# Nanobody variants against an antitermination protein

Our target is the antitermination protein from Enterobacterales: MSRHVKDLLEAWGNWSMTRIGTEYKGMSTIAPIKFDDDRLWLSDEEGEIVDKAVAGLKKYDIDGYNIICLHYQHHISCRMIAKNWRKRPDYITAYMGRAESYIAGTVHTLLKATN

Our starting binder is this nanobody, numbered sequentially along its chain: QVQLVETGGGLVQPGGSLRLSCTASGFTISNAMMRWVRQAPGKGLEWLSGILPGFDDTTYADSVKGRFTISRDNAKNTLYLQMNSLQPDDTAVYFCAALKLDLGPRGHPVPGRQYWGQGTQVTVSS

A model of the two together, with the target as the first chain:
Amino acid sequence: MSRHVKDLLEAWGNWSMTRIGTEYKGMSTIAPIKFDDDRLWLSDEEGEIVDKAVAGLKKYDIDGYNIICLHYQHHISCRMIAKNWRKRPDYITAYMGRAESYIAGTVHTLLKATN
Amino acid sequence: QVQLVETGGGLVQPGGSLRLSCTASGFTISNAMMRWVRQAPGKGLEWLSGILPGFDDTTYADSVKGRFTISRDNAKNTLYLQMNSLQPDDTAVYFCAALKLDLGPRGHPVPGRQYWGQGTQVTVSS
């Protein structure tokens, strides 16, 4: 998986939204279809790996986990997260950077463990 | 008890416009993060736009930026999506969704319960 972690998390947000939607009546349960533009799409195998890394972040750093979810699953800008948390915008941006680094490293480790 | 009802879908020619409405009951839309999501035939969910509680700050997916505008009318408890320059690729079921923010264990607002409407069909075809 050679993608930058921000692209990976954006795709994971899309992938996880599909899973969340299947719990609601009226939503399609159609499995994600592979797009020609792979940057916006994850296979279920790839999605599970990223999801496991995000779950690991939850255990390690709950604030980092919630920032990742708010931004990538729920599409809230770092500026707006900062307003809601009563923090400076650069506090949230820096925190997200560290959380992203954790996820990138964890995905790399998980990929090596599964090869 | 919480209900979101989308209206305003229909058939429109390429280049046309539609305005979708989402009327909420059982909660006040200014207290939740409101958003639009769509599902094209045979595809997964695509987040389109959101508007935050207590702010006029809006966000858009790149695929719709400049063509779609999210807004709300708090007096009518109604969310809107103005869709311009519609193309066949915009054909989808459009859902309104609400995300309530809860206080997390460290006292920060975090994702809480999410509610969805039934969806409204938009078809762009000549």

Every structure and binding effect here is predicted from modelled interfaces, not measured.

## Design 1: p.His108Asp

We begin in CDR3, where p.His108Asp in the binder is expected to lower affinity for the target sharply. His108 rests against the target's Trp85, whereas with aspartate no reliable bound arrangement emerges. A short, acidic side chain probably covers that ring poorly, and the target's Asp63 may repel it. The starting nanobody remains our reference, the best design so far.

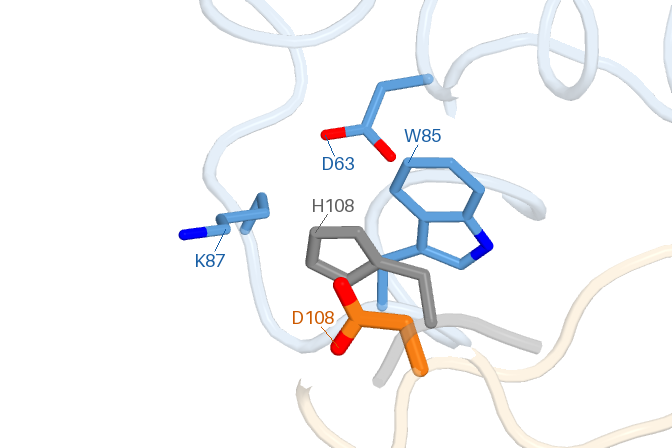
Here is p.His108Asp, with the old side chain gray, the new one orange, and target residues Asp63, Trp85 and Lys87 blue. Only one of the repeated predictions is pictured each time, with dashes for its possible hydrogen bonds; the description keeps to bonds found in a majority of the models.

## Design 2: p.His108Arg

Taken alone, the p.His108Arg variant is predicted to bind about as tightly as the reference. Arginine keeps the contact with the target's Trp85 and adds a salt bridge to its Asp63, but also brings positive charge near its Lys87. Attraction and repulsion may cancel, and we keep histidine.

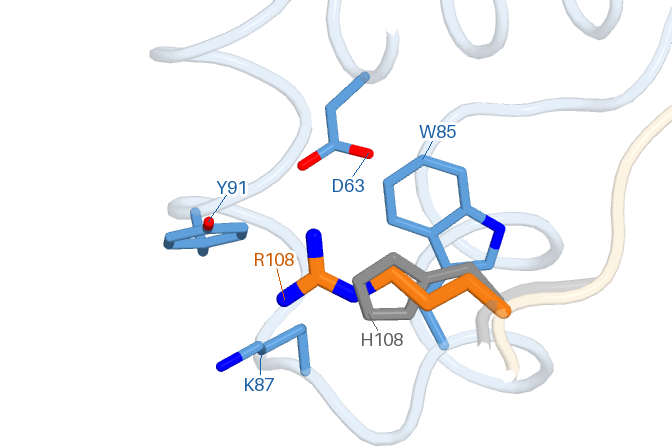
We see p.His108Arg with target residues Asp63, Trp85, Lys87 and Tyr91.

## Design 3: p.Thr59Ser

It seems from the modelling that p.Thr59Ser, placed in the reference, is inconsequential for binding. Both threonine and serine at this CDR2 position only graze the target's His75, so the missing methyl group presumably does little. Elsewhere, the binder's Leu45 and Phe95 lose touch with the target's Met27 at no evident cost. Threonine stays.

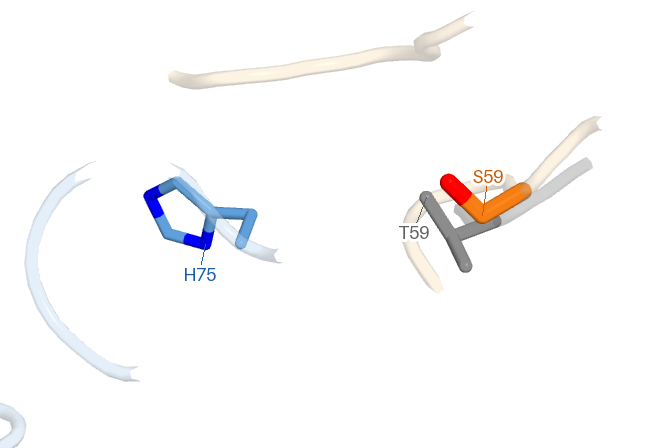
This is p.Thr59Ser beside the target's His75.

## Design 4: p.Val110Asn

Back in CDR3, p.Val110Asn is expected to lower affinity for the target. Valine sits against the target's Asn66, and the asparagine variant cannot be placed with confidence. That leaves us no new contacts to inspect, though a polar amide may be a poor substitute for a compact, branched hydrocarbon. We keep valine.

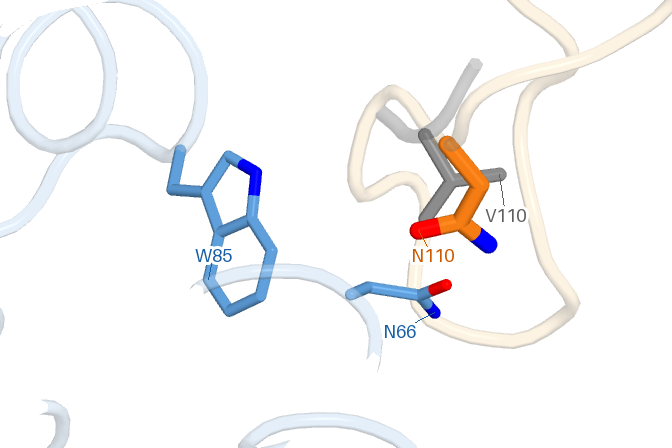
Target residues Asn66 and Trp85 accompany p.Val110Asn.

## Design 5: p.Met33Tyr

On its own, the p.Met33Tyr variant is predicted to bind more tightly than the reference. Methionine, in CDR1, leans on the target's Ile76. Tyrosine keeps that contact, adds packing against the target's His74, and hydrogen-bonds to the target backbone at His74 and His75. Either the ring or its hydroxyl could account for the gain, and this comparison cannot separate them. The Tyr33 design becomes our reference.

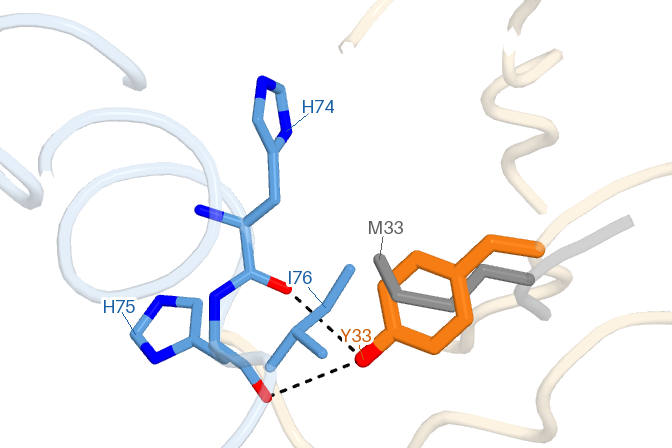
We see p.Met33Tyr with target residues His74, His75 and Ile76.

## Design 6: p.Arg106Phe

Placed in this reference, p.Arg106Phe seems to make little difference to predicted binding. The CDR3 arginine forms a salt bridge with the target's Asp63, while phenylalanine lies against that residue and the neighboring Ile62. The binder's Pro105 now reaches that isoleucine too. Packing plausibly compensates for the lost charge pair, and we stay with arginine.

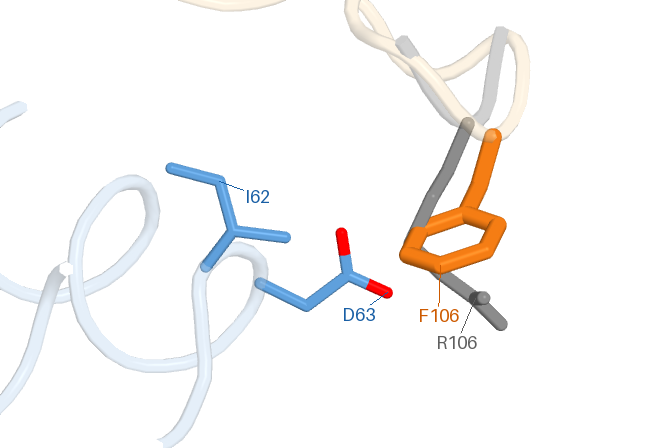
Here p.Arg106Phe appears with target residues Ile62 and Asp63.

## Design 7: p.Phe55Tyr

In the binder's CDR2, p.Phe55Tyr is expected to leave affinity intact. Phenylalanine lies along the target's Lys83, and tyrosine touches the target's Met80 as well. So an added contact need not bring an advantage, and we do not carry this mutation forward.

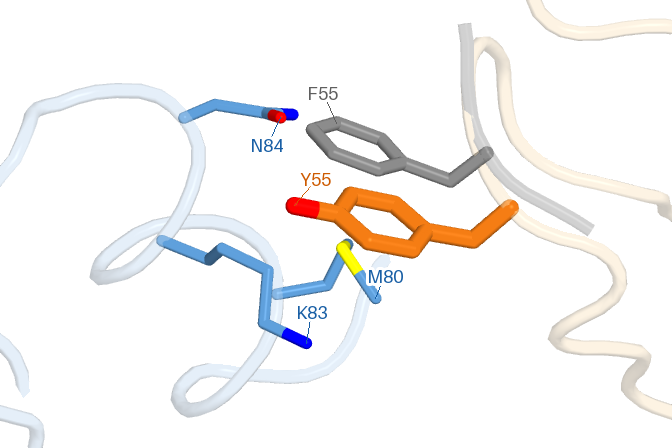
This is p.Phe55Tyr with target residues Met80, Lys83 and Asn84.

## Design 8: p.Leu99Gln

Taken alone, the p.Leu99Gln variant is predicted to bind far less tightly than the reference. Leucine, in CDR3, presses against the target's His74, and with glutamine the nanobody finds no convincing position on the target. The two side chains are of broadly similar size, which points to lost hydrophobic character as the likely problem. Leucine stays.

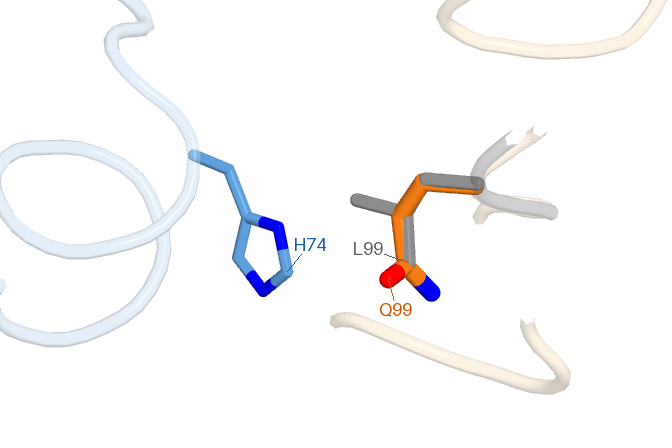
We see p.Leu99Gln beside the target's His74.

## Design 9: p.Phe55Gly

It seems that p.Phe55Gly, placed in the reference, is inconsequential for computed binding. The ring's contact with the target's Lys83 disappears, and glycine makes no lasting contact of its own. The nanobody shifts, its Asp57 settling against that lysine and its Leu45 leaving the target's Met17. Since tyrosine and glycine are both tolerated, position 55 probably contributes little. The reference is unchanged.

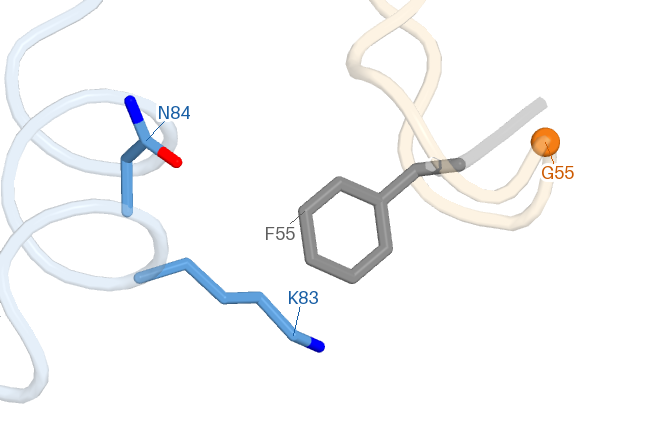
Target residues Lys83 and Asn84 accompany p.Phe55Gly.

## Design 10: p.His108Arg

Now with Tyr33 present, p.His108Arg in the binder is again expected to leave affinity intact. Like histidine, arginine covers the target's Trp85, and it again pairs with the target's Asp63 while approaching the like-charged Lys87. The binder's Thr59 and Pro105 gain contacts with the target's Met80 and Ile62, respectively, without a clear benefit. We retain histidine.

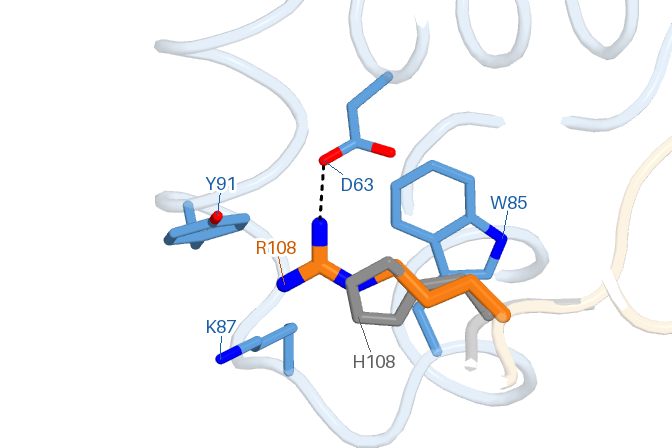
Here p.His108Arg appears with target residues Asp63, Trp85, Lys87 and Tyr91.

## Design 11: p.Val110Leu

By itself, the p.Val110Leu variant is predicted to bind less tightly than the reference. Leucine preserves valine's contact with the target's Asn66 and also reaches its Trp85, while the binder's Thr59 meets the target's Met80. These contacts do not explain the loss. Since asparagine also does worse, valine's compact shape may be what matters, and we keep it.

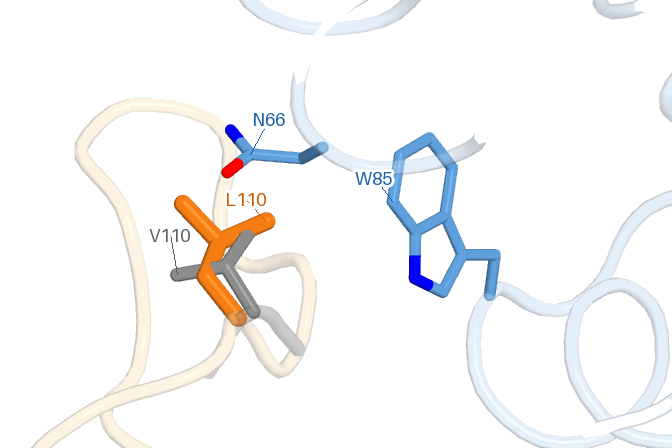
This is p.Val110Leu with target residues Asn66 and Trp85.

## Design 12: p.Leu99Ser

The modelling suggests that p.Leu99Ser, placed in the reference, is unfavorable to binding. Serine replaces leucine's packing against the target's His74 with a hydrogen bond, and the nanobody moves. The penalty is smaller than for glutamine, but both polar replacements suggest that this histidine is better met by a nonpolar surface at position 99. We keep leucine.

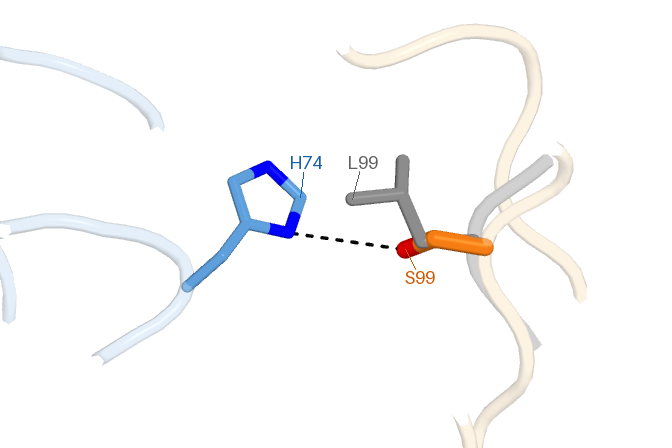
We see p.Leu99Ser next to the target's His74.

## Design 13: p.Tyr33Phe

Returning to CDR1, p.Tyr33Phe is expected to raise affinity for the target. Without the hydroxyl, the hydrogen bonds to the target backbone at His74 and His75 vanish. The binder repositions, and the ring leaves the target's His74 to lie against its Ile76 and Met80. The binder's Arg35 now bonds to that histidine's backbone instead of its side chain. Binder Leu52 gains the target's Lys83 and Asn84, while binder Leu45 loses the target's Met17 and Met27.

Both aromatic residues outperform methionine, so we can infer that the ring matters more than the hydroxyl's bonds. The Phe33 design becomes our reference.

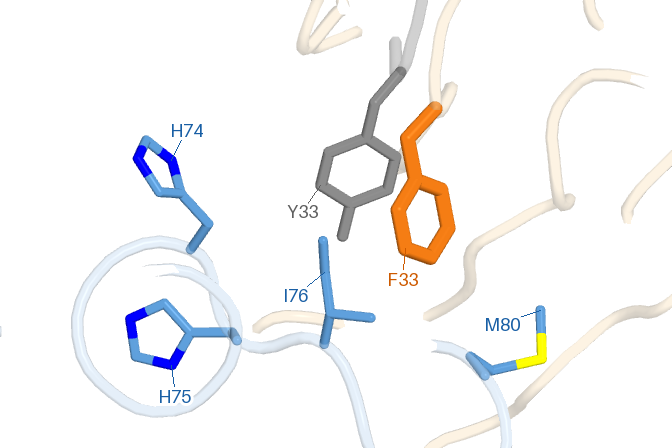
Here p.Tyr33Phe appears with target residues His74, His75, Ile76 and Met80.

## Design 14: p.Pro109Trp

Taken alone, the p.Pro109Trp variant is predicted to bind less tightly than the reference. This CDR3 proline nestles against the target's Asn84 and Trp85, with a backbone hydrogen bond to the latter. Tryptophan makes backbone hydrogen bonds to both but packs only against the asparagine.

The binder shifts, gaining framework contacts with the target's Met17 and Met27, while its Arg35 and Leu52 give up their newly acquired contacts. Accommodating the bulky ring may cost more than it returns here, and the reference stands.

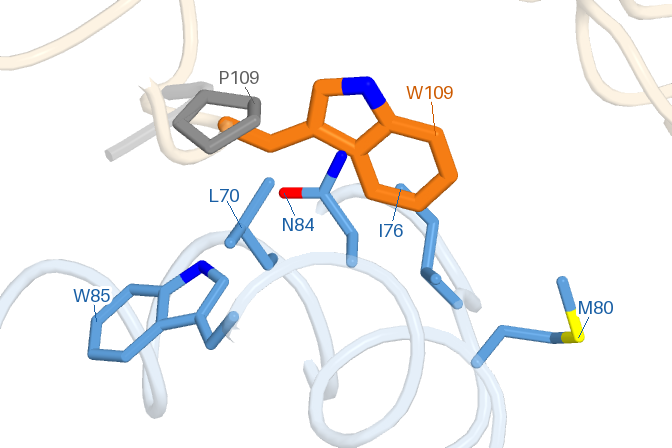
This is p.Pro109Trp with target residues Leu70, Ile76, Met80, Asn84 and Trp85.

## Design 15: p.Leu52Phe

It seems that p.Leu52Phe, placed in the reference, is unfavorable to predicted binding. Leucine, in CDR2, spans Met80, Lys83 and Asn84 on a target helix. Phenylalanine instead touches the target's Ile76 and Met80, and a salt bridge forms between binder Asp57 and target Lys83. The rigid ring perhaps follows the helix less well, and we retain leucine.

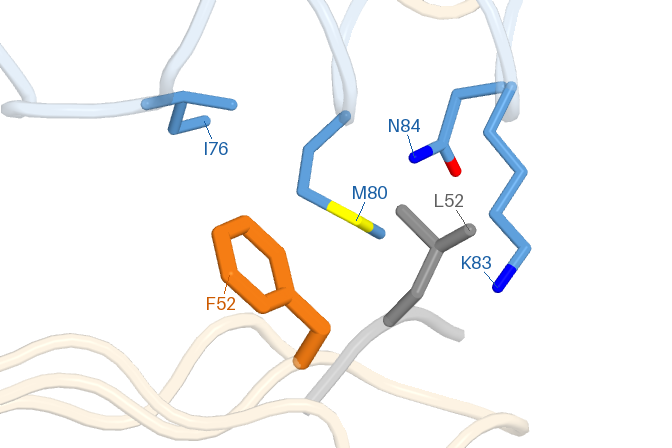
Target residues Ile76, Met80, Lys83 and Asn84 accompany p.Leu52Phe.

## Design 16: p.Arg35Lys and p.Thr59Gln

Together, p.Arg35Lys and p.Thr59Gln in the binder are expected to leave affinity intact. In CDR1, lysine hydrogen-bonds to the side chain of the target's His74, where arginine uses its backbone. In CDR2, glutamine keeps threonine's contact with the target's Met80 and bonds to the target backbone at His75 and Ser77. Binder Asp57 also pairs with target Lys83.

New polar bonds may only repay the cost of displacing water, though we cannot separate the two mutations' effects. Neither is carried forward.

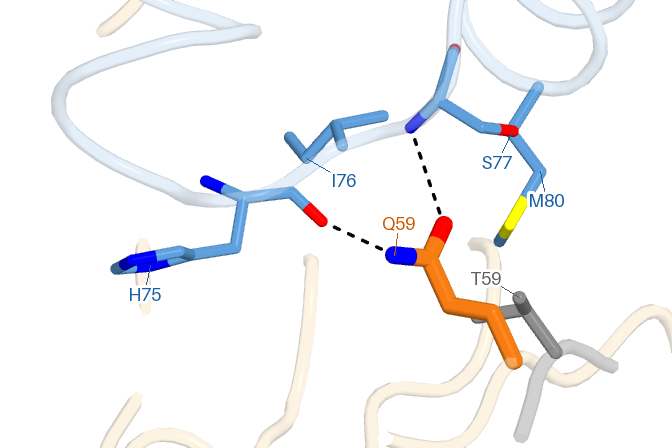
We see p.Thr59Gln with target residues His75, Ile76, Ser77 and Met80.

## Design 17: p.Gly104Asp and p.Pro109Trp

Taken as a pair, p.Gly104Asp and p.Pro109Trp, both in CDR3, are predicted to give tighter binding than the reference. Tryptophan gives up proline's contacts with the target's Trp85 and lies against the target's Leu70, Met80, Ile81 and Asn84, with a backbone hydrogen bond to that asparagine. Gly104 has no stable partner, and the aspartate replacing it merely comes near the target's similarly charged Asp63.

The binder shifts too. Its Leu45 regains target Met17, its Asp57 pairs with target Lys83, and its Leu52 trades target Lys83 and Asn84 for Ile76. Its Arg35 loses the bond to the target backbone.

Remember that tryptophan alone does worse in this same reference, so its effect depends on its companion. Aspartate may reshape the loop and steer the ring onto the hydrophobic patch, but its own contacts do not explain the gain, and we have no design with p.Gly104Asp alone. We carry both forward.

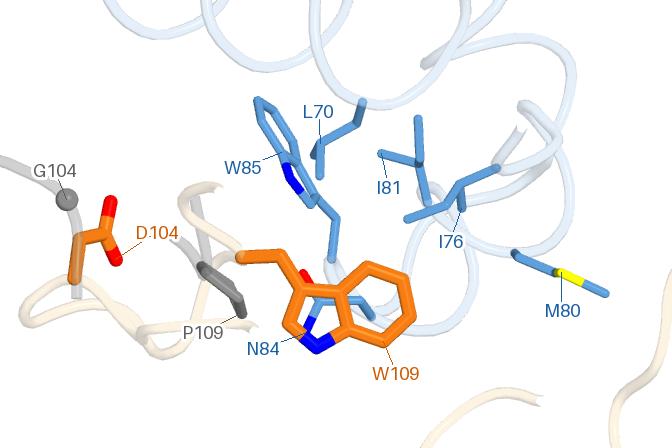
Here is the design with p.Pro109Trp and p.Gly104Asp, alongside target residues Leu70, Ile76, Met80, Ile81, Asn84 and Trp85.

## The combination of p.Met33Phe, p.Gly104Asp and p.Pro109Trp

Our best design overall carries these three mutations and is predicted to bind far better than the starting nanobody, with a confidently modelled interface: QVQLVETGGGLVQPGGSLRLSCTASGFTISNAFMRWVRQAPGKGLEWLSGILPGFDDTTYADSVKGRFTISRDNAKNTLYLQMNSLQPDDTAVYFCAALKLDLDPRGHWVPGRQYWGQGTQVTVSS

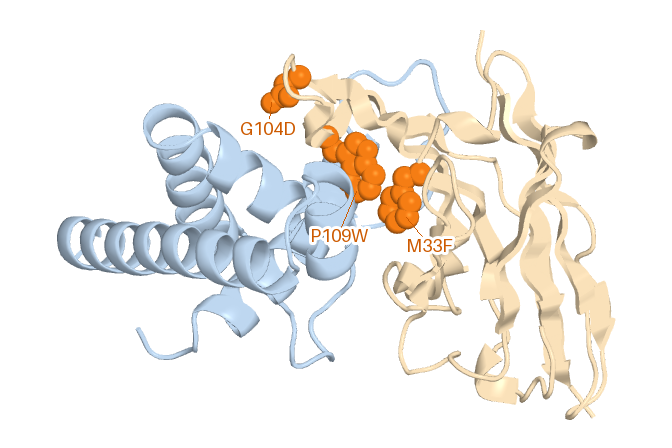
The whole final complex shows the target in pale blue and the binder in pale orange, with side chains that differ from the start as orange spheres.

So what does this target want from a binder? The predictions favor nonpolar side chains along its surface from Leu70 to Trp85. On the binder, that means phenylalanine at 33 against target Ile76, leucine at 52 against target Ile76 and Met80, and leucine at 99 against target His74. They favor tryptophan at 109 when Asp104 accompanies it, histidine or arginine at 108 to cover target Trp85, and valine at 110, although that valine shows no steady contact in the final complex.

Binder positions 55, 59 and 106 look more forgiving. The predictions argue against polar residues at 99, aspartate at 108, phenylalanine at 52, asparagine or leucine at 110, and tryptophan at 109 on its own. Across these designs, well-fitted packing appears a better guide to predicted affinity than extra hydrogen bonds or salt bridges.